Student: The target is an SRPBCC family protein from Bacteroidota. Where does our antibody Fv sit on it?

Tutor: On a surface of helices, strands and loops that mixes hydrophobic patches with acidic side chains. All structures and outcomes here are computed by a predictive model rather than measured.

Student: Here is the target: MTEIKSNKSCITMPISEVYAYLSVPANYEVLMPSTVRSFIATDDSATLDIQGLGSVVLAITERNEPTNIVMLPQNKVPFKFDLQWHLKSLSENETEVQAVINAELNFMMKMMAEKLLTDFLNVQVHKLSGHLK

And the starting Fv, numbered sequentially along each chain: VH: EVQLQESGPSLVKPSQTLSLTCSVTGDSVTDDQWSWIRKFPGNKLEYMGYIGPRGSTYYHPSLKSRISITRDTSKNQHYLQLSSVTTEDTATYYCANHRFTYWGEGTLVTVSA VL: DIVLTQSPATLSVTPGDSVSLSCRASQSVSNQLHWYQQKSHESPRLLIKYASFRASGIPSRFSGSGSGTDFTLSINSVETEDFGMYFCQQRHGSSYTFGGGTKLEIK

The predicted pose of the binder on its target:
Amino acid sequence: MTEIKSNKSCITMPISEVYAYLSVPANYEVLMPSTVRSFIATDDSATLDIQGLGSVVLAITERNEPTNIVMLPQNKVPFKFDLQWHLKSLSENETEVQAVINAELNFMMKMMAEKLLTDFLNVQVHKLSGHLK
Amino acid sequence: EVQLQESGPSLVKPSQTLSLTCSVTGDSVTDDQWSWIRKFPGNKLEYMGYIGPRGSTYYHPSLKSRISITRDTSKNQHYLQLSSVTTEDTATYYCANHRFTYWGEGTLVTVSA
Amino acid sequence: DIVLTQSPATLSVTPGDSVSLSCRASQSVSNQLHWYQQKSHESPRLLIKYASFRASGIPSRFSGSGSGTDFTLSINSVETEDFGMYFCQQRHGSSYTFGGGTKLEIK
């Protein structure tokens, strides 16, 4: 199991407000990098069309308010993984966020995919900080 | 500061297509979700749908057969089309950003013979 | 669709009164509930986001509470500029809906 972490970012916003934003799959559309060609959300899931990888249906399967959200693929994917958001209150109006992918990658996949997945997560964290200013 | 402005005809005949433009300044139409909302004469608000940063759309189910939201990224505009209108589509039409922190001024569209 | 029921439909008050407006959801929306004010001939203005957080520039006399299905907007000491329509909106999932509104009017 390979753990891929985004940069940590500090958002000047209460943790419960950041959590509430990340609890809605439709909100993730504005966080996606350009490699995501299309994005369609339901109440608990999002379908992403990722350039070079194909369609992934991610659902929020755990809602551990206010600190953690866990997403799992609902369709057949090339490797098993989860995507998690971790939130930590630094003060009443400051929240630290980090996105994490835990993936079953063999050595070859790891060498090819680790940077791409890290960049994917870092774009989301960067855009989240911009939207929640 | 983000600013939104609706424009288009104020009078549309029944069975025609209502077409409105939302002009966006202070942000890029490709950087957010952009919504259309309407207010009926009885002060009832109805969410119509949005267009996302990649051109994907969501439409309220009650309008799905008649609504189209599109964009022109070079003009930084997005557009509402509502086909086969009736007098019941008479409303003030608004555009708004993803978090509904910015709204246009609204434009009244009357559907009348 | 999640139905939002606002009550009362009309609330007549004198400036200086304190009031509470109700919004009830047909199913849980967690804290994905927002409040808007709309004065005559103006666009809606976001007042309260996520049930309890005042939007930027909103006076402290406005406050929100609740979660799940029952939500309240409170206005302490109503001022003359506060008269108008108040709407709740849910944004749970991708389907957004508005309540029917409460009209706050001068007695």

The first candidate changes heavy-chain tyrosine 50 to serine and proline 53 to isoleucine. What happens?

Tutor: Predicted affinity is far lower. Pro53 originally rests against target Glu29 and Val30, while Tyr50 only grazes the target. The mutant cannot be placed reliably, so its contacts offer no explanation.

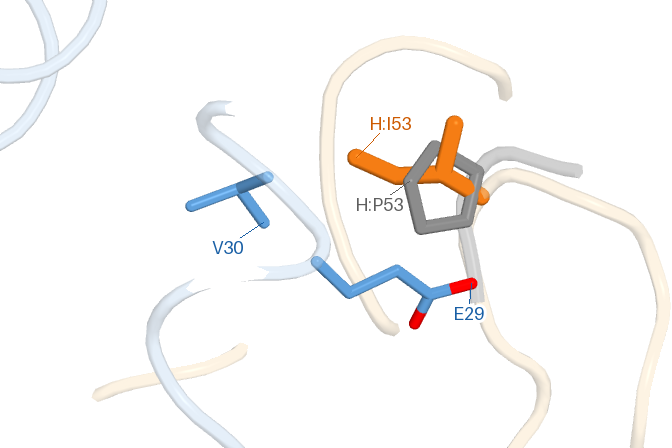
Heavy-chain proline 53 to isoleucine near target Glu29 and Val30, with the old side chain gray, the new orange and target residues blue. Throughout, dashed lines are the polar contacts of just the one model drawn; the text goes by what most predictions agree on, which may be fewer bonds.

Student: What about heavy-chain arginine 54 to lysine with light-chain serine 94 to leucine?

Tutor: The modelled interaction gets stronger, and this becomes the baseline. Like arginine, Lys54 hydrogen-bonds to the backbone of target Pro33 and Val36, but it adds packing against Ser38 and Phe39. Where Ser94 hardly reaches the target, Leu94 meets Thr42 and bonds through its backbone to Asp43. Either mutation could help by fitting more closely.

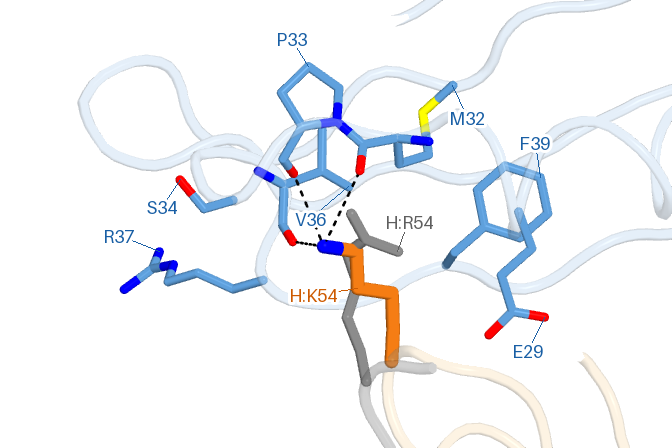
Heavy-chain arginine 54 to lysine beside target Met32, Pro33, Val36 and Phe39.

Student: And heavy-chain glutamine 33 to arginine and histidine 98 to tryptophan, plus light-chain leucine 94 to histidine?

Tutor: That is far inferior by the score. In the baseline, Gln33 hydrogen-bonds to target Ala26 and Glu29, His98 to Tyr21 and Asn27, and Leu94 lies against Thr42. Bulkier replacements may not fit, but without a dependable complex that remains a guess.

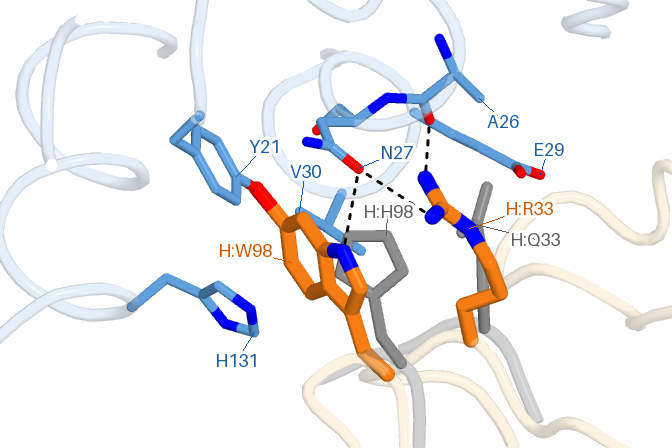
Heavy-chain histidine 98 to tryptophan and glutamine 33 to arginine near target Tyr21, Asn27 and Glu29.

Student: Suppose we change heavy-chain tyrosine 50 to glutamine, with light-chain tyrosine 50 to histidine and leucine 94 to tyrosine?

Tutor: The modelled interaction gets much weaker. Heavy-chain Gln50 finds no stable contact, and light-chain His50 keeps target Ala20 but loses Glu17. Tyr94 leaves target Thr42 and Asp43 for Ala26, Glu29 and Ala41, while heavy-chain Lys54 loses its Ser38 and Phe39 packing. The new contacts apparently fail to compensate.

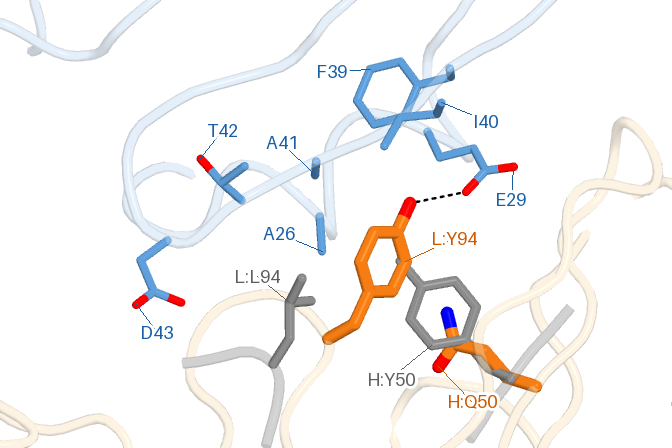
Light-chain leucine 94 to tyrosine and heavy-chain tyrosine 50 to glutamine near target Ala26, Glu29, Ala41 and Thr42.

Student: How about heavy-chain arginine 99 to leucine and light-chain histidine 92 to arginine?

Tutor: Predicted affinity is higher, and both join the baseline. Leu99 stays against target Tyr21 but gives up a hydrogen bond to the His131 backbone. Unlike the unengaged histidine, Arg92 forms a salt bridge with target Asp44 and bonds to the Asp43 backbone. That pairing plausibly outweighs repulsion from nearby target Arg63, though neither mutation is tested alone.

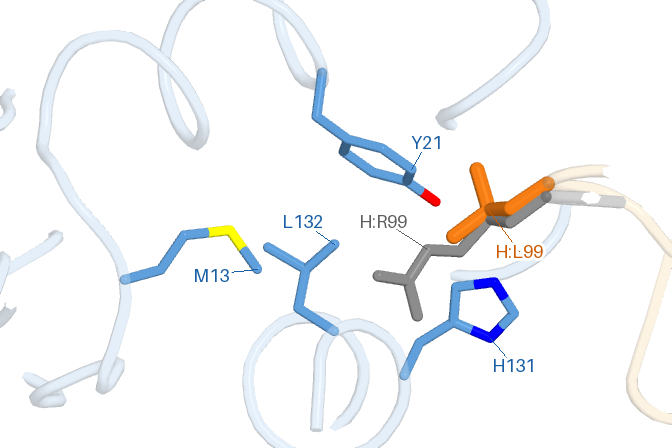
Heavy-chain arginine 99 to leucine beside target Tyr21 and His131.

Student: What follows from heavy-chain proline 53 to tryptophan and lysine 54 to arginine, with light-chain arginine 92 to glycine?

Tutor: Much lower predicted affinity. No trustworthy arrangement emerges, so the cause is uncertain. Glycine cannot replace the salt bridge to target Asp44, and tryptophan might crowd Glu29 and Val30, where proline fits. Arg54 is accommodated in the starting design, making it a less likely culprit.

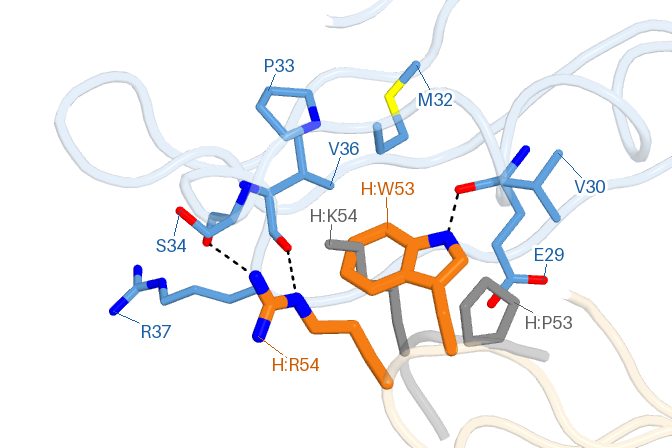
Heavy-chain lysine 54 to arginine and proline 53 to tryptophan near target Glu29, Val30 and Met32.

Student: Take light-chain asparagine 31 to serine, phenylalanine 53 to tryptophan and arginine 92 to methionine. How does that fare?

Tutor: By the score, it is far inferior. Position 31 stays peripheral. Trp53 keeps target Pro14 and hydrogen-bonds to Ser16, but loses Glu17. Neutral Met92 merely brushes target Val24, so the missing Asp44 salt bridge is a plausible cost.

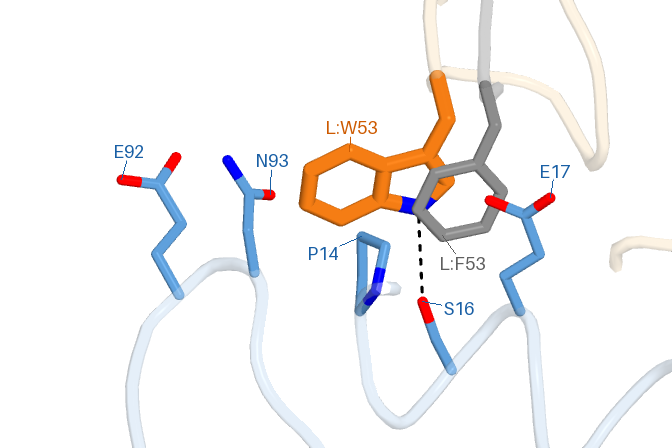
Light-chain phenylalanine 53 to tryptophan beside target Pro14, Ser16 and Glu17.

Student: And heavy-chain leucine 99 to tyrosine with light-chain arginine 92 to glutamine?

Tutor: The modelled interaction weakens sharply. Tyr99 leans on target Tyr21 as leucine does, whereas Gln92 holds neither Asp43 nor Asp44. This suggests that polarity without positive charge is insufficient there, although the tyrosine may also contribute.

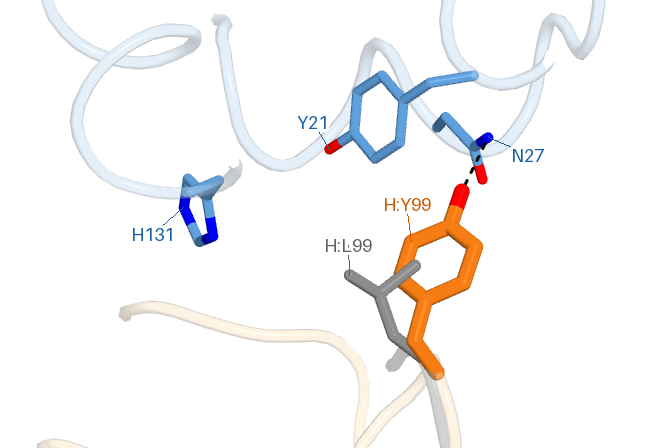
Heavy-chain leucine 99 to tyrosine near target Tyr21, Asn27 and His131.

Student: What of light-chain glutamine 32 to tryptophan, tyrosine 50 to asparagine and glycine 93 to lysine?

Tutor: Predicted affinity falls far below the baseline. Trp32 trades a hydrogen bond to the target Ala20 backbone for packing against Ala20 and Ser23. Small Asn50 loses the ring's coverage of target Glu17, Ala20 and Tyr21. Lys93 contacts target Asp43 more fully than glycine, but neighbouring Leu94 loses Ala41 and Thr42. The added bulk seems a poor exchange.

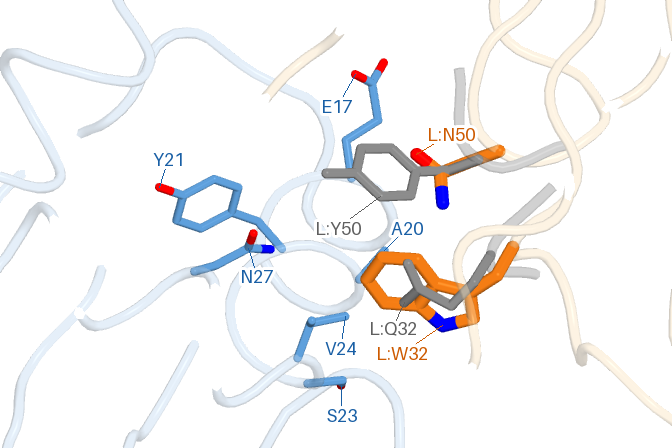
Light-chain glutamine 32 to tryptophan and tyrosine 50 to asparagine near target Glu17, Ala20, Tyr21 and Ser23.

Student: How does heavy-chain aspartate 31 to glutamate do, alongside light-chain tyrosine 50 to phenylalanine and leucine 94 to aspartate?

Tutor: This candidate is greatly inferior by the score. Glu31 turns a marginal contact into a salt bridge with target Lys127, and Phe50 preserves the ring's packing. However, Asp94 replaces leucine's packing with negative charge beside target Asp43, and light-chain Arg92 loses its salt bridge. Repulsion at this acidic loop is a likely explanation.

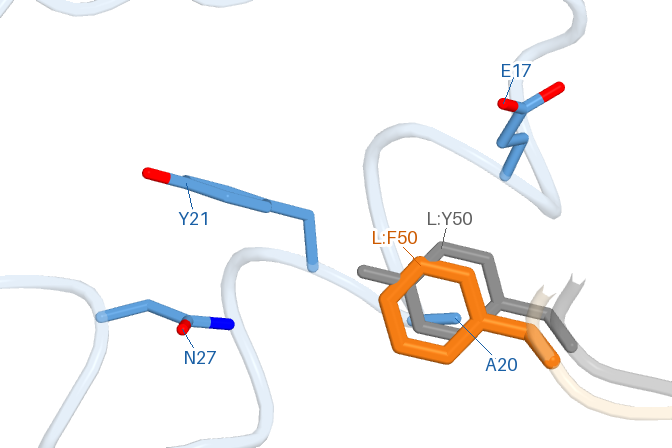
Light-chain tyrosine 50 to phenylalanine beside target Glu17, Ala20 and Tyr21.

Student: What about light-chain tyrosine 50 to histidine and phenylalanine 53 to tyrosine?

Tutor: The modelled interaction gets weaker. Tyr53 retains phenylalanine's contacts, while His50 gains a hydrogen bond to target Glu17 but loses Tyr21. The smaller ring may cover this helix less well, though light-chain contacts elsewhere also slip.

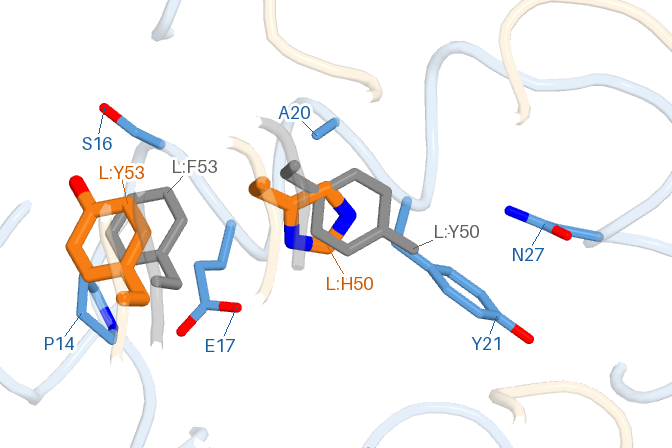
Light-chain phenylalanine 53 to tyrosine and tyrosine 50 to histidine near target Pro14, Glu17, Ala20 and Tyr21.

Student: And heavy-chain leucine 99 to lysine with light-chain arginine 92 to proline?

Tutor: Predicted affinity is much lower. Lys99 bonds to the target His131 backbone instead of resting on Tyr21. Pro92 only skims target Asp43 and cannot pair with Asp44. Losing either the hydrophobic contact or the charge pair could matter.

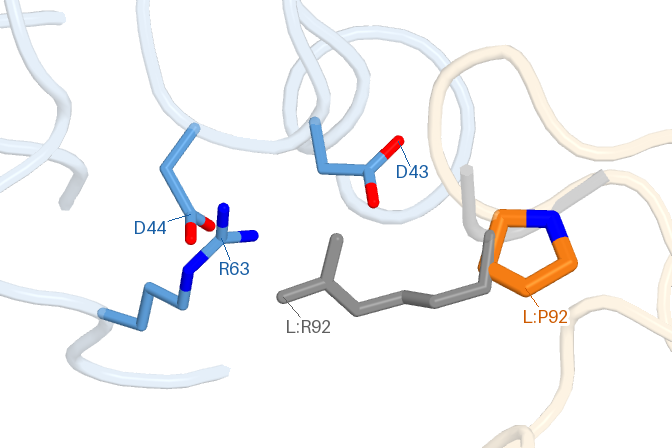
Light-chain arginine 92 to proline near target Asp43, Asp44 and Arg63.

Student: What happens with light-chain lysine 49 to histidine and phenylalanine 53 to glutamine?

Tutor: The modelled interaction becomes far weaker. Framework position 49 exchanges its salt bridge with target Glu17 for a hydrogen bond and packing. Gln53 keeps target Pro14 but loses Ser16 and Glu17. This patch appears to prefer a positive charge beside an aromatic ring.

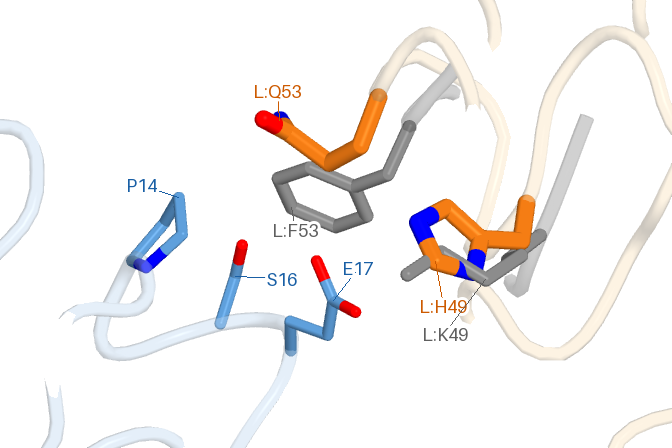
Light-chain phenylalanine 53 to glutamine and lysine 49 to histidine beside target Pro14, Ser16 and Glu17.

Student: How about heavy-chain glutamine 33 to leucine and proline 53 to alanine, with light-chain asparagine 31 to serine?

Tutor: It is superior by the score, and all three are kept. Leu33 replaces hydrogen bonds to target Ala26 and Glu29 with packing against Glu29. Ala53 loses target Val30 but gains a backbone hydrogen bond to Glu29, perhaps because alanine has the amide hydrogen that proline lacks. Heavy-chain Lys54 also engages Glu29 again, while Ser31 loses asparagine's faint contacts. The individual contributions cannot be separated.

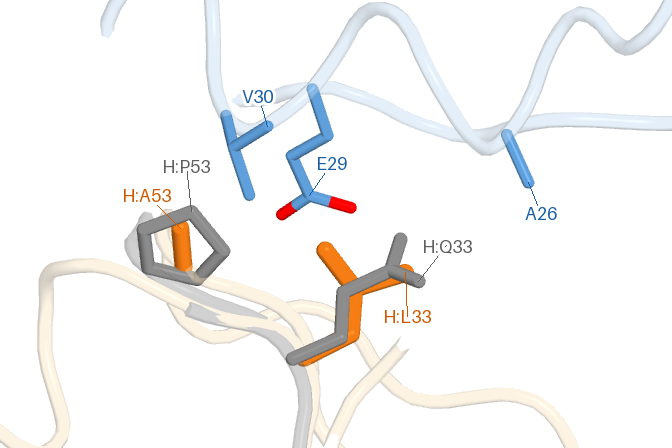
Heavy-chain glutamine 33 to leucine and proline 53 to alanine near target Ala26, Glu29 and Val30.

Student: Which design comes out best overall?

Tutor: That one, with a confidently modelled interface and far higher predicted affinity than the start. It carries heavy-chain Leu33, Ala53, Lys54 and Leu99, and light-chain Ser31, Arg92 and Leu94: VH: EVQLQESGPSLVKPSQTLSLTCSVTGDSVTDDLWSWIRKFPGNKLEYMGYIGAKGSTYYHPSLKSRISITRDTSKNQHYLQLSSVTTEDTATYYCANHLFTYWGEGTLVTVSA VL: DIVLTQSPATLSVTPGDSVSLSCRASQSVSSQLHWYQQKSHESPRLLIKYASFRASGIPSRFSGSGSGTDFTLSINSVETEDFGMYFCQQRRGLSYTFGGGTKLEIK

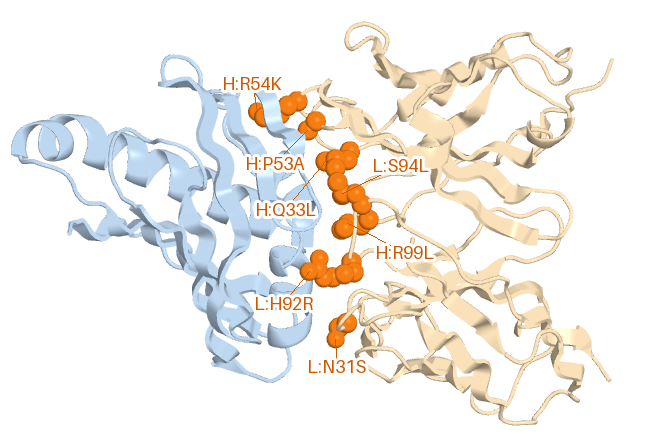
The final complex, with the target pale blue, the binder pale orange and side chains differing from the start as orange spheres.

Student: So what does this target want from a binder?

Tutor: In the heavy chain, the predictions favor hydrophobic Leu33 and small Ala53 around target Glu29, with Lys54 bonding to the backbone of target Met32, Pro33 and Val36. Polar His98 meets target Asn27, and nonpolar Leu99 covers target Tyr21.

In the light chain, they favor positive Lys49 and Arg92 opposite target Glu17 and Asp44, and aromatic Tyr50 and Phe53 along the target's Pro14 to Tyr21 stretch. Gln32 supplies a hydrogen bond to the target Ala20 backbone, and Leu94 adds hydrophobic contact with target Ala41 and Thr42.

They disfavor removing those positive charges, shrinking those rings, placing an acid at light-chain 94 or adding bulk at heavy-chain 53. Since every candidate combines mutations, each preference remains an inference.